An arginine on a strand of the target, a DUF7513 domain-containing protein from Halobacteria, met two aromatic rings and a glutamate from the starting nanobody. Around it lay hydrophobic side chains and several acidic ones.

Target sequence: MSLLEQLTAGLRFRTTKPTYDAGDELTAFVTGANGSTLLVRVGDSVIELPDEDPSLVDGTVRFEVESFDKSTHRGRGKLLEVVEEPE

Starting nanobody: QWQLVESGGGLVQAGGSLRLSCTASGFTVSKYDMGWYRQTAGNEREWVAFIYRNGRTDYADSVKGRFTISRDNAKNTVYLQMNSLKPEDTAVYYCATEWFEGNDLVVYWGQGTPVTVSS

Modelled complex:
């Protein structure tokens, strides 16, 4: 373990942030969109759901995590189910 | 000009309660995702709770069942009701307004209100 990894490991140990793995299923509120990409917030992590309908903003979706970058706390997923449509 | 003003912090004994307030000016709180974070010296800010535009709430595991976030749109204010406080809840609590610009999450921070929980 490098010195930098030791220093950051100590900081991360004190303030553990949730991380996710490919295959995890989550239900969350769609907080935004950029074009056809939905932006979902899970705690202080952002998951992108590409190739979806931006009218789903303010709805609730279930999605599967496809990838997650633990250093940036950003990920990509695929929509599984619209749980609650926006009004 | 946007402004977030936190209040309600202070000293409380373990097991006690506090209610934090975050009053916004320059924008309407119900049009944004609003949240609370906390920070102890030498550590990164830790997410505590969110209230989304549609009124849905979400909490960090460490505070679930003890803390409640709420919003009063008439007062343009977000609250954090903190019950069953523990010494490990001691921190500076920050209100935040969050939105997306493109794919980027943008955060506007308040000044913070300190909370000390004595054992």
């Amino acid at each position: 373990m490098s010195l930098l990894e030791q220093l950051t490991a100590g900081l991360r140990f004190r303030t553990t942030k949730p991380t996710y793995d490919a295959g995890d299923e989550l239900t969350a509120f769609v907080t935004g969109a950029n074009g056809s990409t939905l932006l979902v917030r899970v705690g202080d992590s952002v998951i992108e759901l590409p190739d979806e309908d931006p009218s789903l903003v303010d709805g609730t979706v279930r999605f599967e995590v496809e990838s997650f970058d633990k250093s940036t706390h950003r990920g990509r997923g695929k929509l599984l189910e619209v749980v609650e449509e926006p009004e | 000009q946007w402004q977030l003003v936190e209040s309600g912090g202070g000293l409380v004994q373990a097991g006690g309660s506090l209610r934090l307030s975050c009053t916004a000016s320059g924008f309407t709180v119900s049009k944004y995702d609003m949240g609370w974070y906390r920070q102890t010296a030498g550590n990164e800010r830790e997410w505590v709770a969110f209230i989304y535009r549609n009124g849905r709430t979400d909490y960090a595991d460490s505070v679930k069942g003890r803390f409640t976030i709420s919003r009063d749109n008439a007062k343009n204010t977000v609250y954090l009701q903190m019950n069953s406080l523990k010494p490990e809840d001691t921190a500076v609590y920050y209100c935040a307004t969050e939105w997306f610009e493109g794919n980027d999450l943008v955060v506007y921070w308040g000044q913070g209100t300190p909370v000390t929980v004595s054992s």

All structures and outcomes here were computed, with each verdict drawn from a modelled interface rather than an experiment. Each candidate was built on the best design so far, the baseline, and compared with it. Numbering is sequential along each chain and follows no antibody scheme.

## Candidate 1: N103S

In the binder's CDR3, N103 rested against target N34 and hydrogen-bonded to it, while its backbone bonded to target R74. Serine improved predicted binding and entered the baseline. Both hydrogen bonds survived without the packing, so the smaller side chain may have fitted more easily.

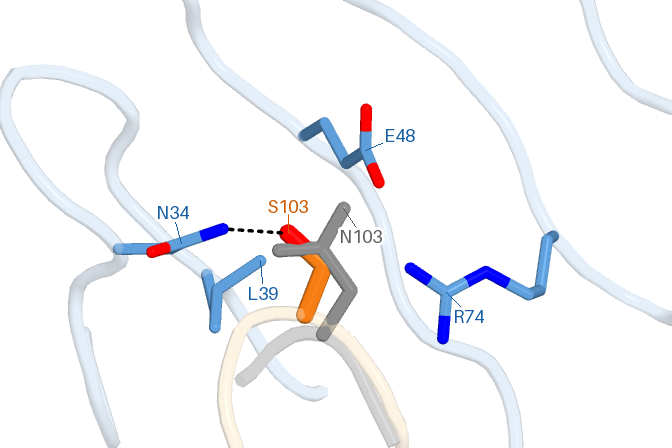
N103S beside target N34, L39, E48 and R74, with the old side chain gray, the new one orange and target residues blue. The close-ups each come from a single predicted structure, whose polar contacts are dashed; the description keeps to bonds found in a majority of the models.

## Candidate 2: S103Q and L105Y

S103 bonded to target N34 and R74, and nearby L105 lay against target R41. Predicted affinity fell sharply, and no reliable pose emerged. Two larger side chains may have crowded the interface, though neither was tested alone.

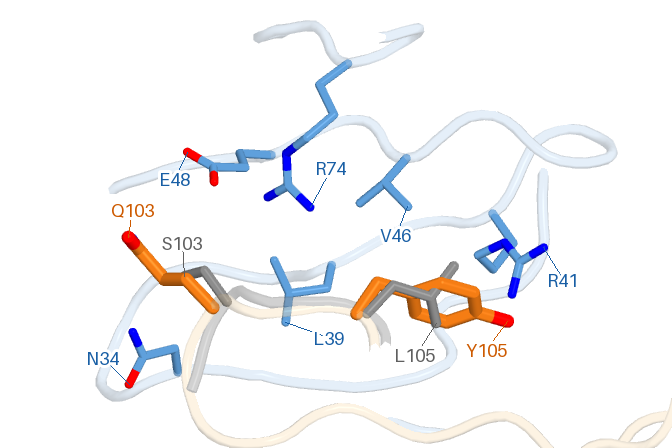
S103Q and L105Y laid onto the earlier pose, with target N34, L39, R41, V46, E48 and R74.

## Candidate 3: E98F and S103N

E98 in CDR3 formed a salt bridge with target R41, while S103 bonded to target N34 and R74. The calculation strongly disfavored the pair and could not place the binder confidently. Since the starting design had accommodated N103, losing the salt bridge was the likelier cause.

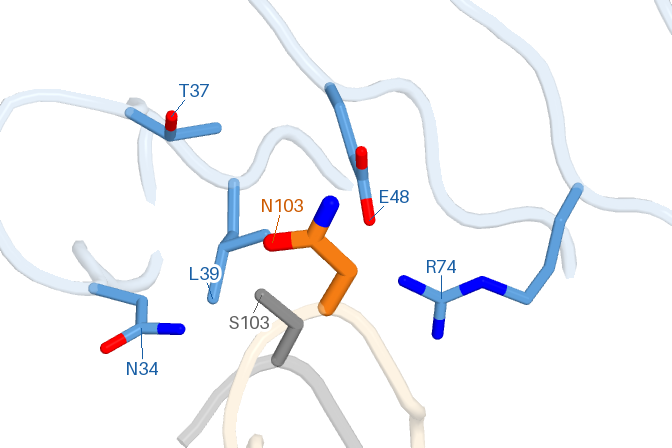
S103N laid onto the earlier pose, with target N34, T37, L39, E48 and R74.

## Candidate 4: V107R

V107 in CDR3 had no stable contact with the target. Predicted binding was essentially unchanged, and the baseline kept valine. Arginine formed a salt bridge with target D44 but approached the positive target R41, so attraction and repulsion may have cancelled.

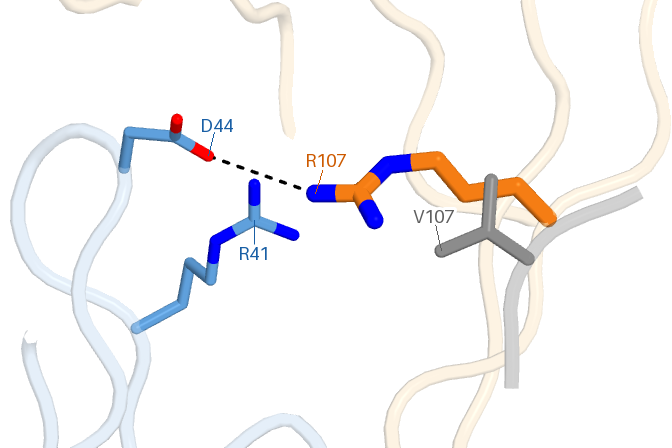
V107R with target R41 and D44.

## Candidate 5: V29F and V107R

Neither binder V29, in CDR1, nor V107 touched the target consistently. This candidate came out ahead in the prediction, and both mutations were kept. R107 behaved as before, while binder Y52 gained a hydrogen bond to the backbone of target R41 and binder E98 packed against that arginine. Because V107R alone had been neutral, V29F appeared to matter, perhaps indirectly, as its ring made no lasting target contact.

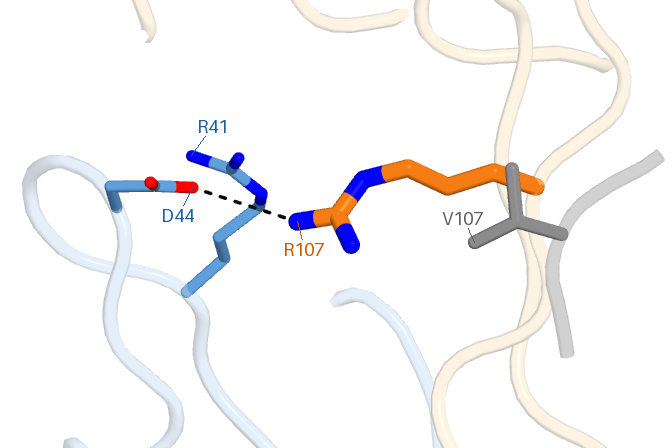
V107R with target R41 and D44.

## Candidate 6: R53N

R53 in CDR2 touched target F29, bonded to the backbone of target T31 and formed a salt bridge with target D58. The result was a far poorer predicted binder, with no dependable pose. Short, neutral asparagine probably lacked the reach and charge for those contacts.

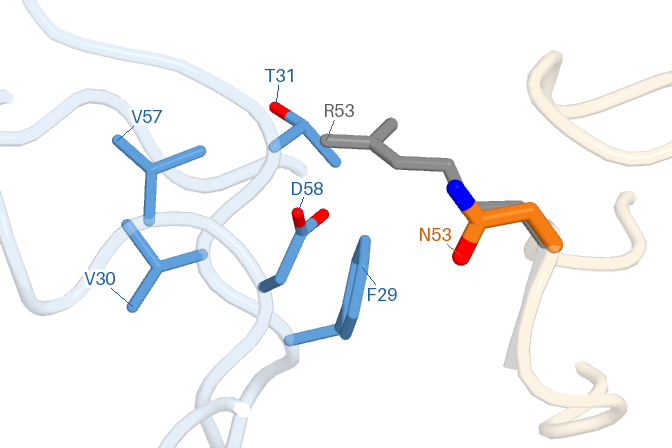
R53N laid onto the earlier pose, with target F29, V30, T31, V57 and D58.

## Candidate 7: Y52T

Y52 in CDR2 packed against target F29, T31 and R41 and bonded to the R41 backbone. Predicted affinity rose, and threonine joined the baseline. T52 only grazed target T31, but the pose shifted: binder F50 reached target F29 and G43, and binder N54 bonded to the backbone of target D58. Binder R53 and N54 left target F29, and R53 lost its bond to T31. Removing the ring may have let CDR2 settle better overall.

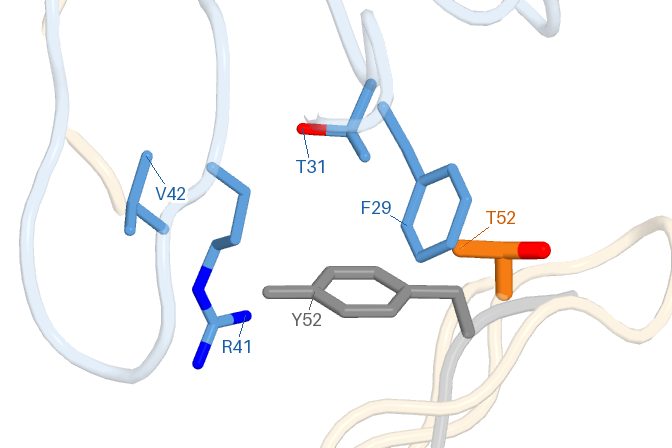
Y52T with target F29, T31, R41 and V42.

## Candidate 8: R56K and E98V

R56 in CDR2 lay on target F29 and paired with target E84, while E98 paired with target R41. Together the mutations reduced predicted binding. Lysine kept both contacts and binder Y37 reached target D44, but valine held nothing steadily. The missing R41 salt bridge was a plausible cause, though not an isolated one.

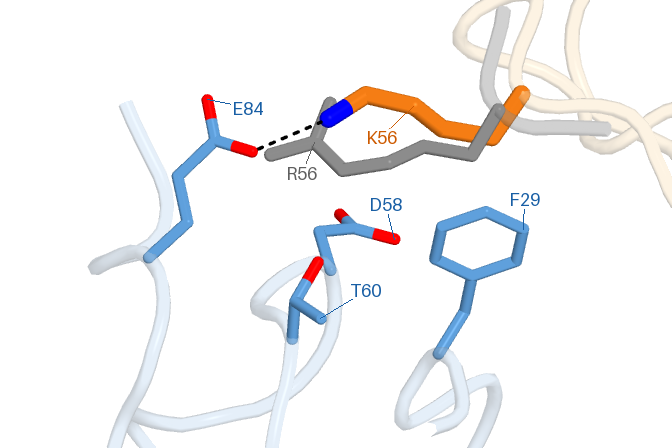
R56K with target F29, D58, T60 and E84.

## Candidate 9: G102N

G102 in CDR3 brushed target A33, N34 and L39. The prediction came out about level, so glycine stayed. Asparagine made the same faint contacts, apparently adding little.

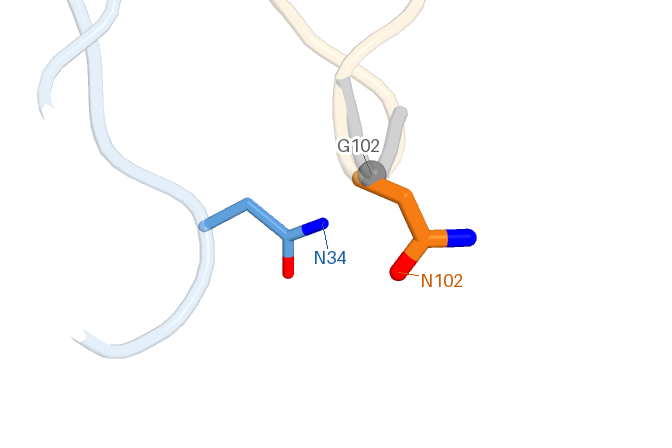
G102N with target N34.

## Candidate 10: S103Y

S103 now sat against target L39, its backbone still bonded to target R74. The calculation had no clear preference, and serine remained. Tyrosine kept the backbone bond and exchanged L39 for target N34, T37 and E48, seemingly an even trade.

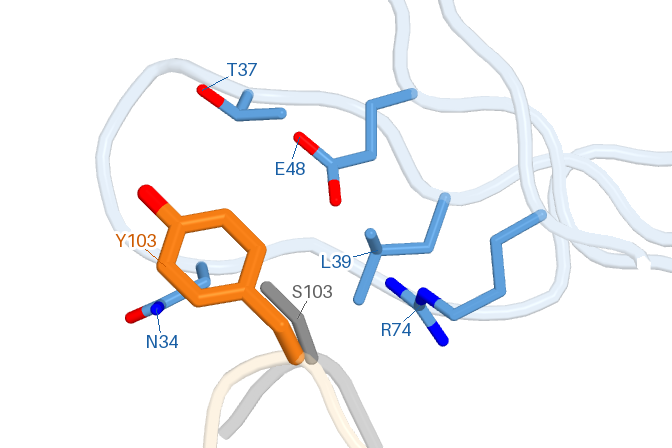
S103Y with target N34, T37, L39, E48 and R74.

## Candidate 11: F50Q and R53K

F50 in CDR2 covered target F29, R41 and G43, and R53 paired with target D58. This candidate fell behind in the prediction. Lysine preserved the salt bridge, but glutamine touched only R41. The pose moved, breaking the bonds from binder N54 and D58 to the target backbone. Lost aromatic packing may have been responsible, although lysine could have contributed.

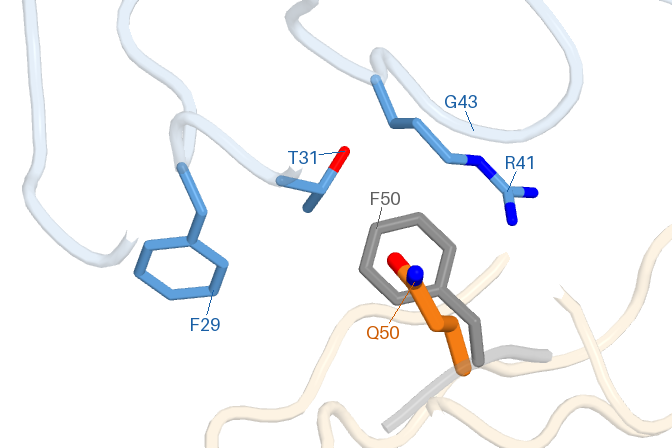
F50Q with target F29, T31, R41 and G43.

## Candidate 12: R107N

R107 paired with target D44 while lying near target R41. Asparagine made a poorer predicted binder. It found no stable partner, and packing was also lost between binder N54 and target D58 and between binder L105 and target V46. Given the neutral result of V107R earlier, the salt bridge's value may have depended on the surrounding sequence and pose.

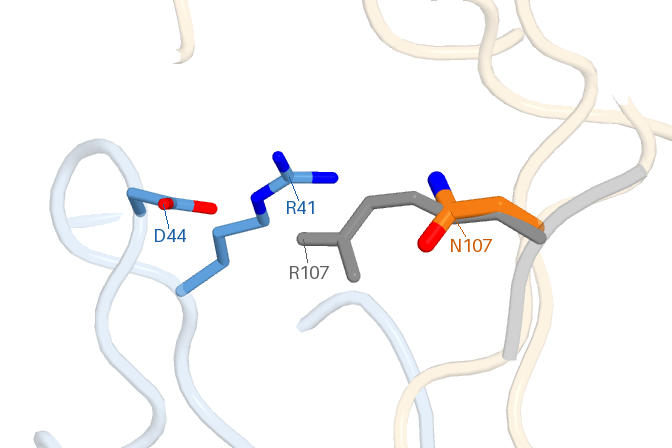
R107N with target R41 and D44.

## Candidate 13: N54P and F100S

N54 touched target D58 and bonded to its backbone, while F100 in CDR3 lay across target T31, G32, L39 and V46. Predicted binding was greatly reduced. Proline kept the packing but could not donate the hydrogen bond, and serine only skimmed the patch, although binder T52 reached target F29. Either loss could have driven the decline.

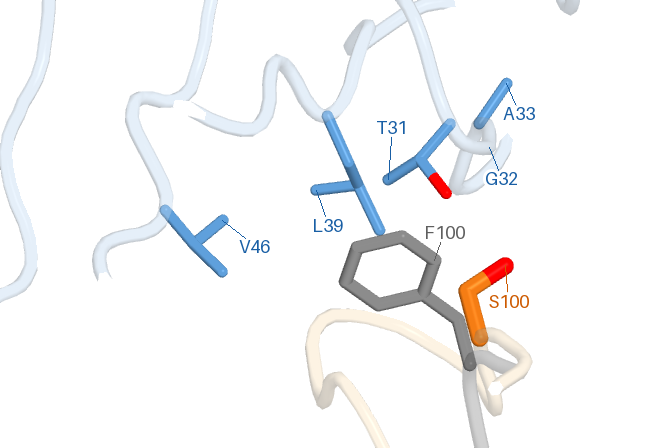
F100S with target T31, G32, A33, L39 and V46.

## Candidate 14: S103R

S103 contacted target L39 and, through its backbone, target R74. Predicted affinity hardly moved, and the baseline stood. Arginine retained the backbone bond and added a salt bridge with target E48, perhaps offset by repulsion from R74.

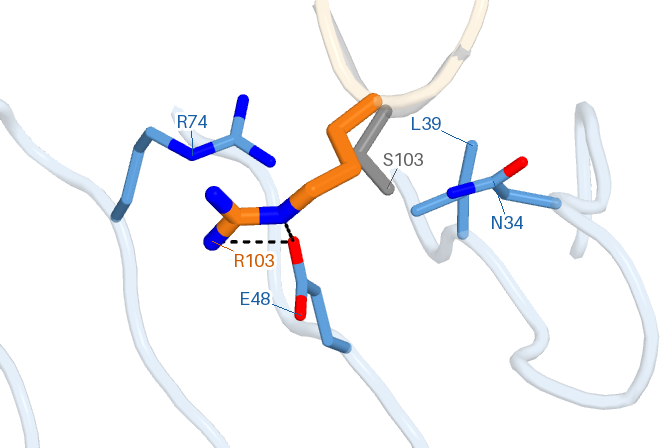
S103R with target N34, L39, E48 and R74.

## Candidate 15: E98Y and S103G

E98 supplied the countercharge to target R41, and S103 met target L39 and R74. The pair finished far behind in the prediction, without a trustworthy pose. This fitted the other losses of E98, though glycine may also have loosened CDR3.

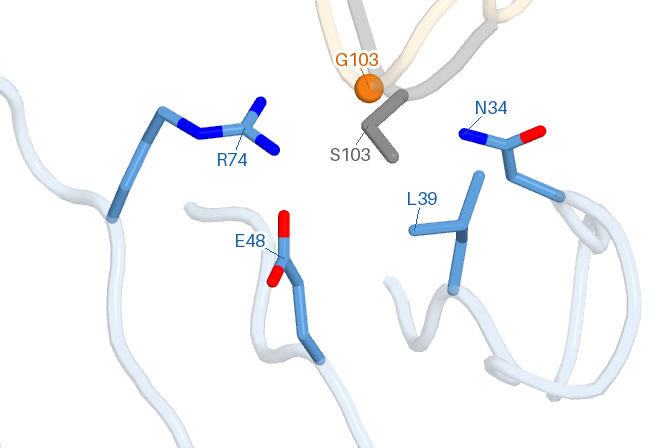
S103G laid onto the earlier pose, with target N34, L39, E48 and R74.

## Candidate 16: R53E

R53 formed a salt bridge with target D58. Reversing its charge was heavily disfavored by the calculation. Glutamate kept no regular contact, probably because that aspartate repelled it. The pose shifted, binder N54 and D58 lost their bonds to the target backbone, and binder R107 parted from target D44.

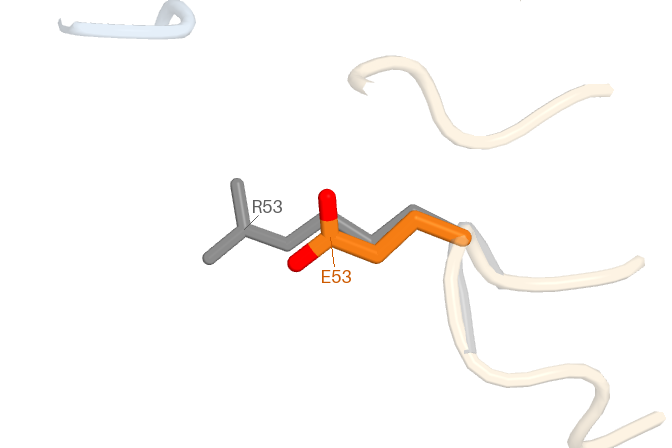
R53E with the old binder laid onto the new pose and no target residue close enough to draw.

## What the predictions favored

The best design was candidate 7, carrying V29F, Y52T, N103S and V107R. It was a far better predicted binder than the start, with a confidently modelled interface.

Final sequence: QWQLVESGGGLVQAGGSLRLSCTASGFTFSKYDMGWYRQTAGNEREWVAFITRNGRTDYADSVKGRFTISRDNAKNTVYLQMNSLKPEDTAVYYCATEWFEGSDLVRYWGQGTPVTVSS

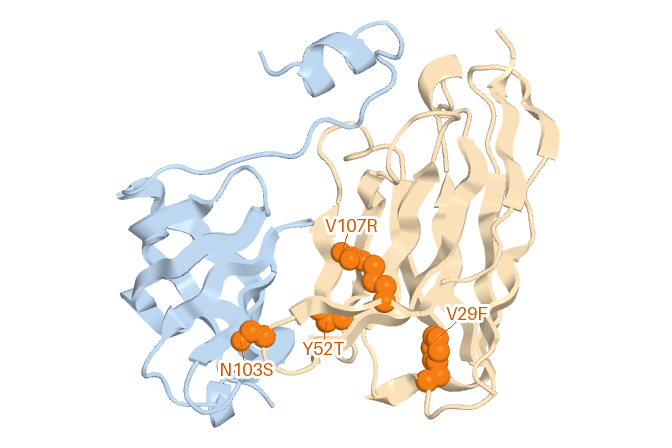
The final complex, with the target pale blue, the binder pale orange and side chains that differ from the start as orange spheres.

The predictions favored complementary charges, above all glutamate at binder 98 for target R41 and arginine at 53 for target D58. Binder R56 and R107 added salt bridges to target E84 and D44. Phenylalanines at 50 and 100 covered the target patches around F29 and around L39 and V46, while binder N54 and D58 bonded to the target backbone. The evidence for positions 50, 54, 56, 98 and 100 came only from paired mutations.

Threonine was preferred to tyrosine at binder 52, and phenylalanine at 29 helped alongside R107. Position 103 was permissive: serine outranked asparagine, and tyrosine or arginine did about as well as serine. The changes to avoid in the binder were a neutral or acidic residue at 53, asparagine at 107, and combinations that removed the acid at 98, stripped the ring from 50 or 100, or enlarged 103 and 105 together.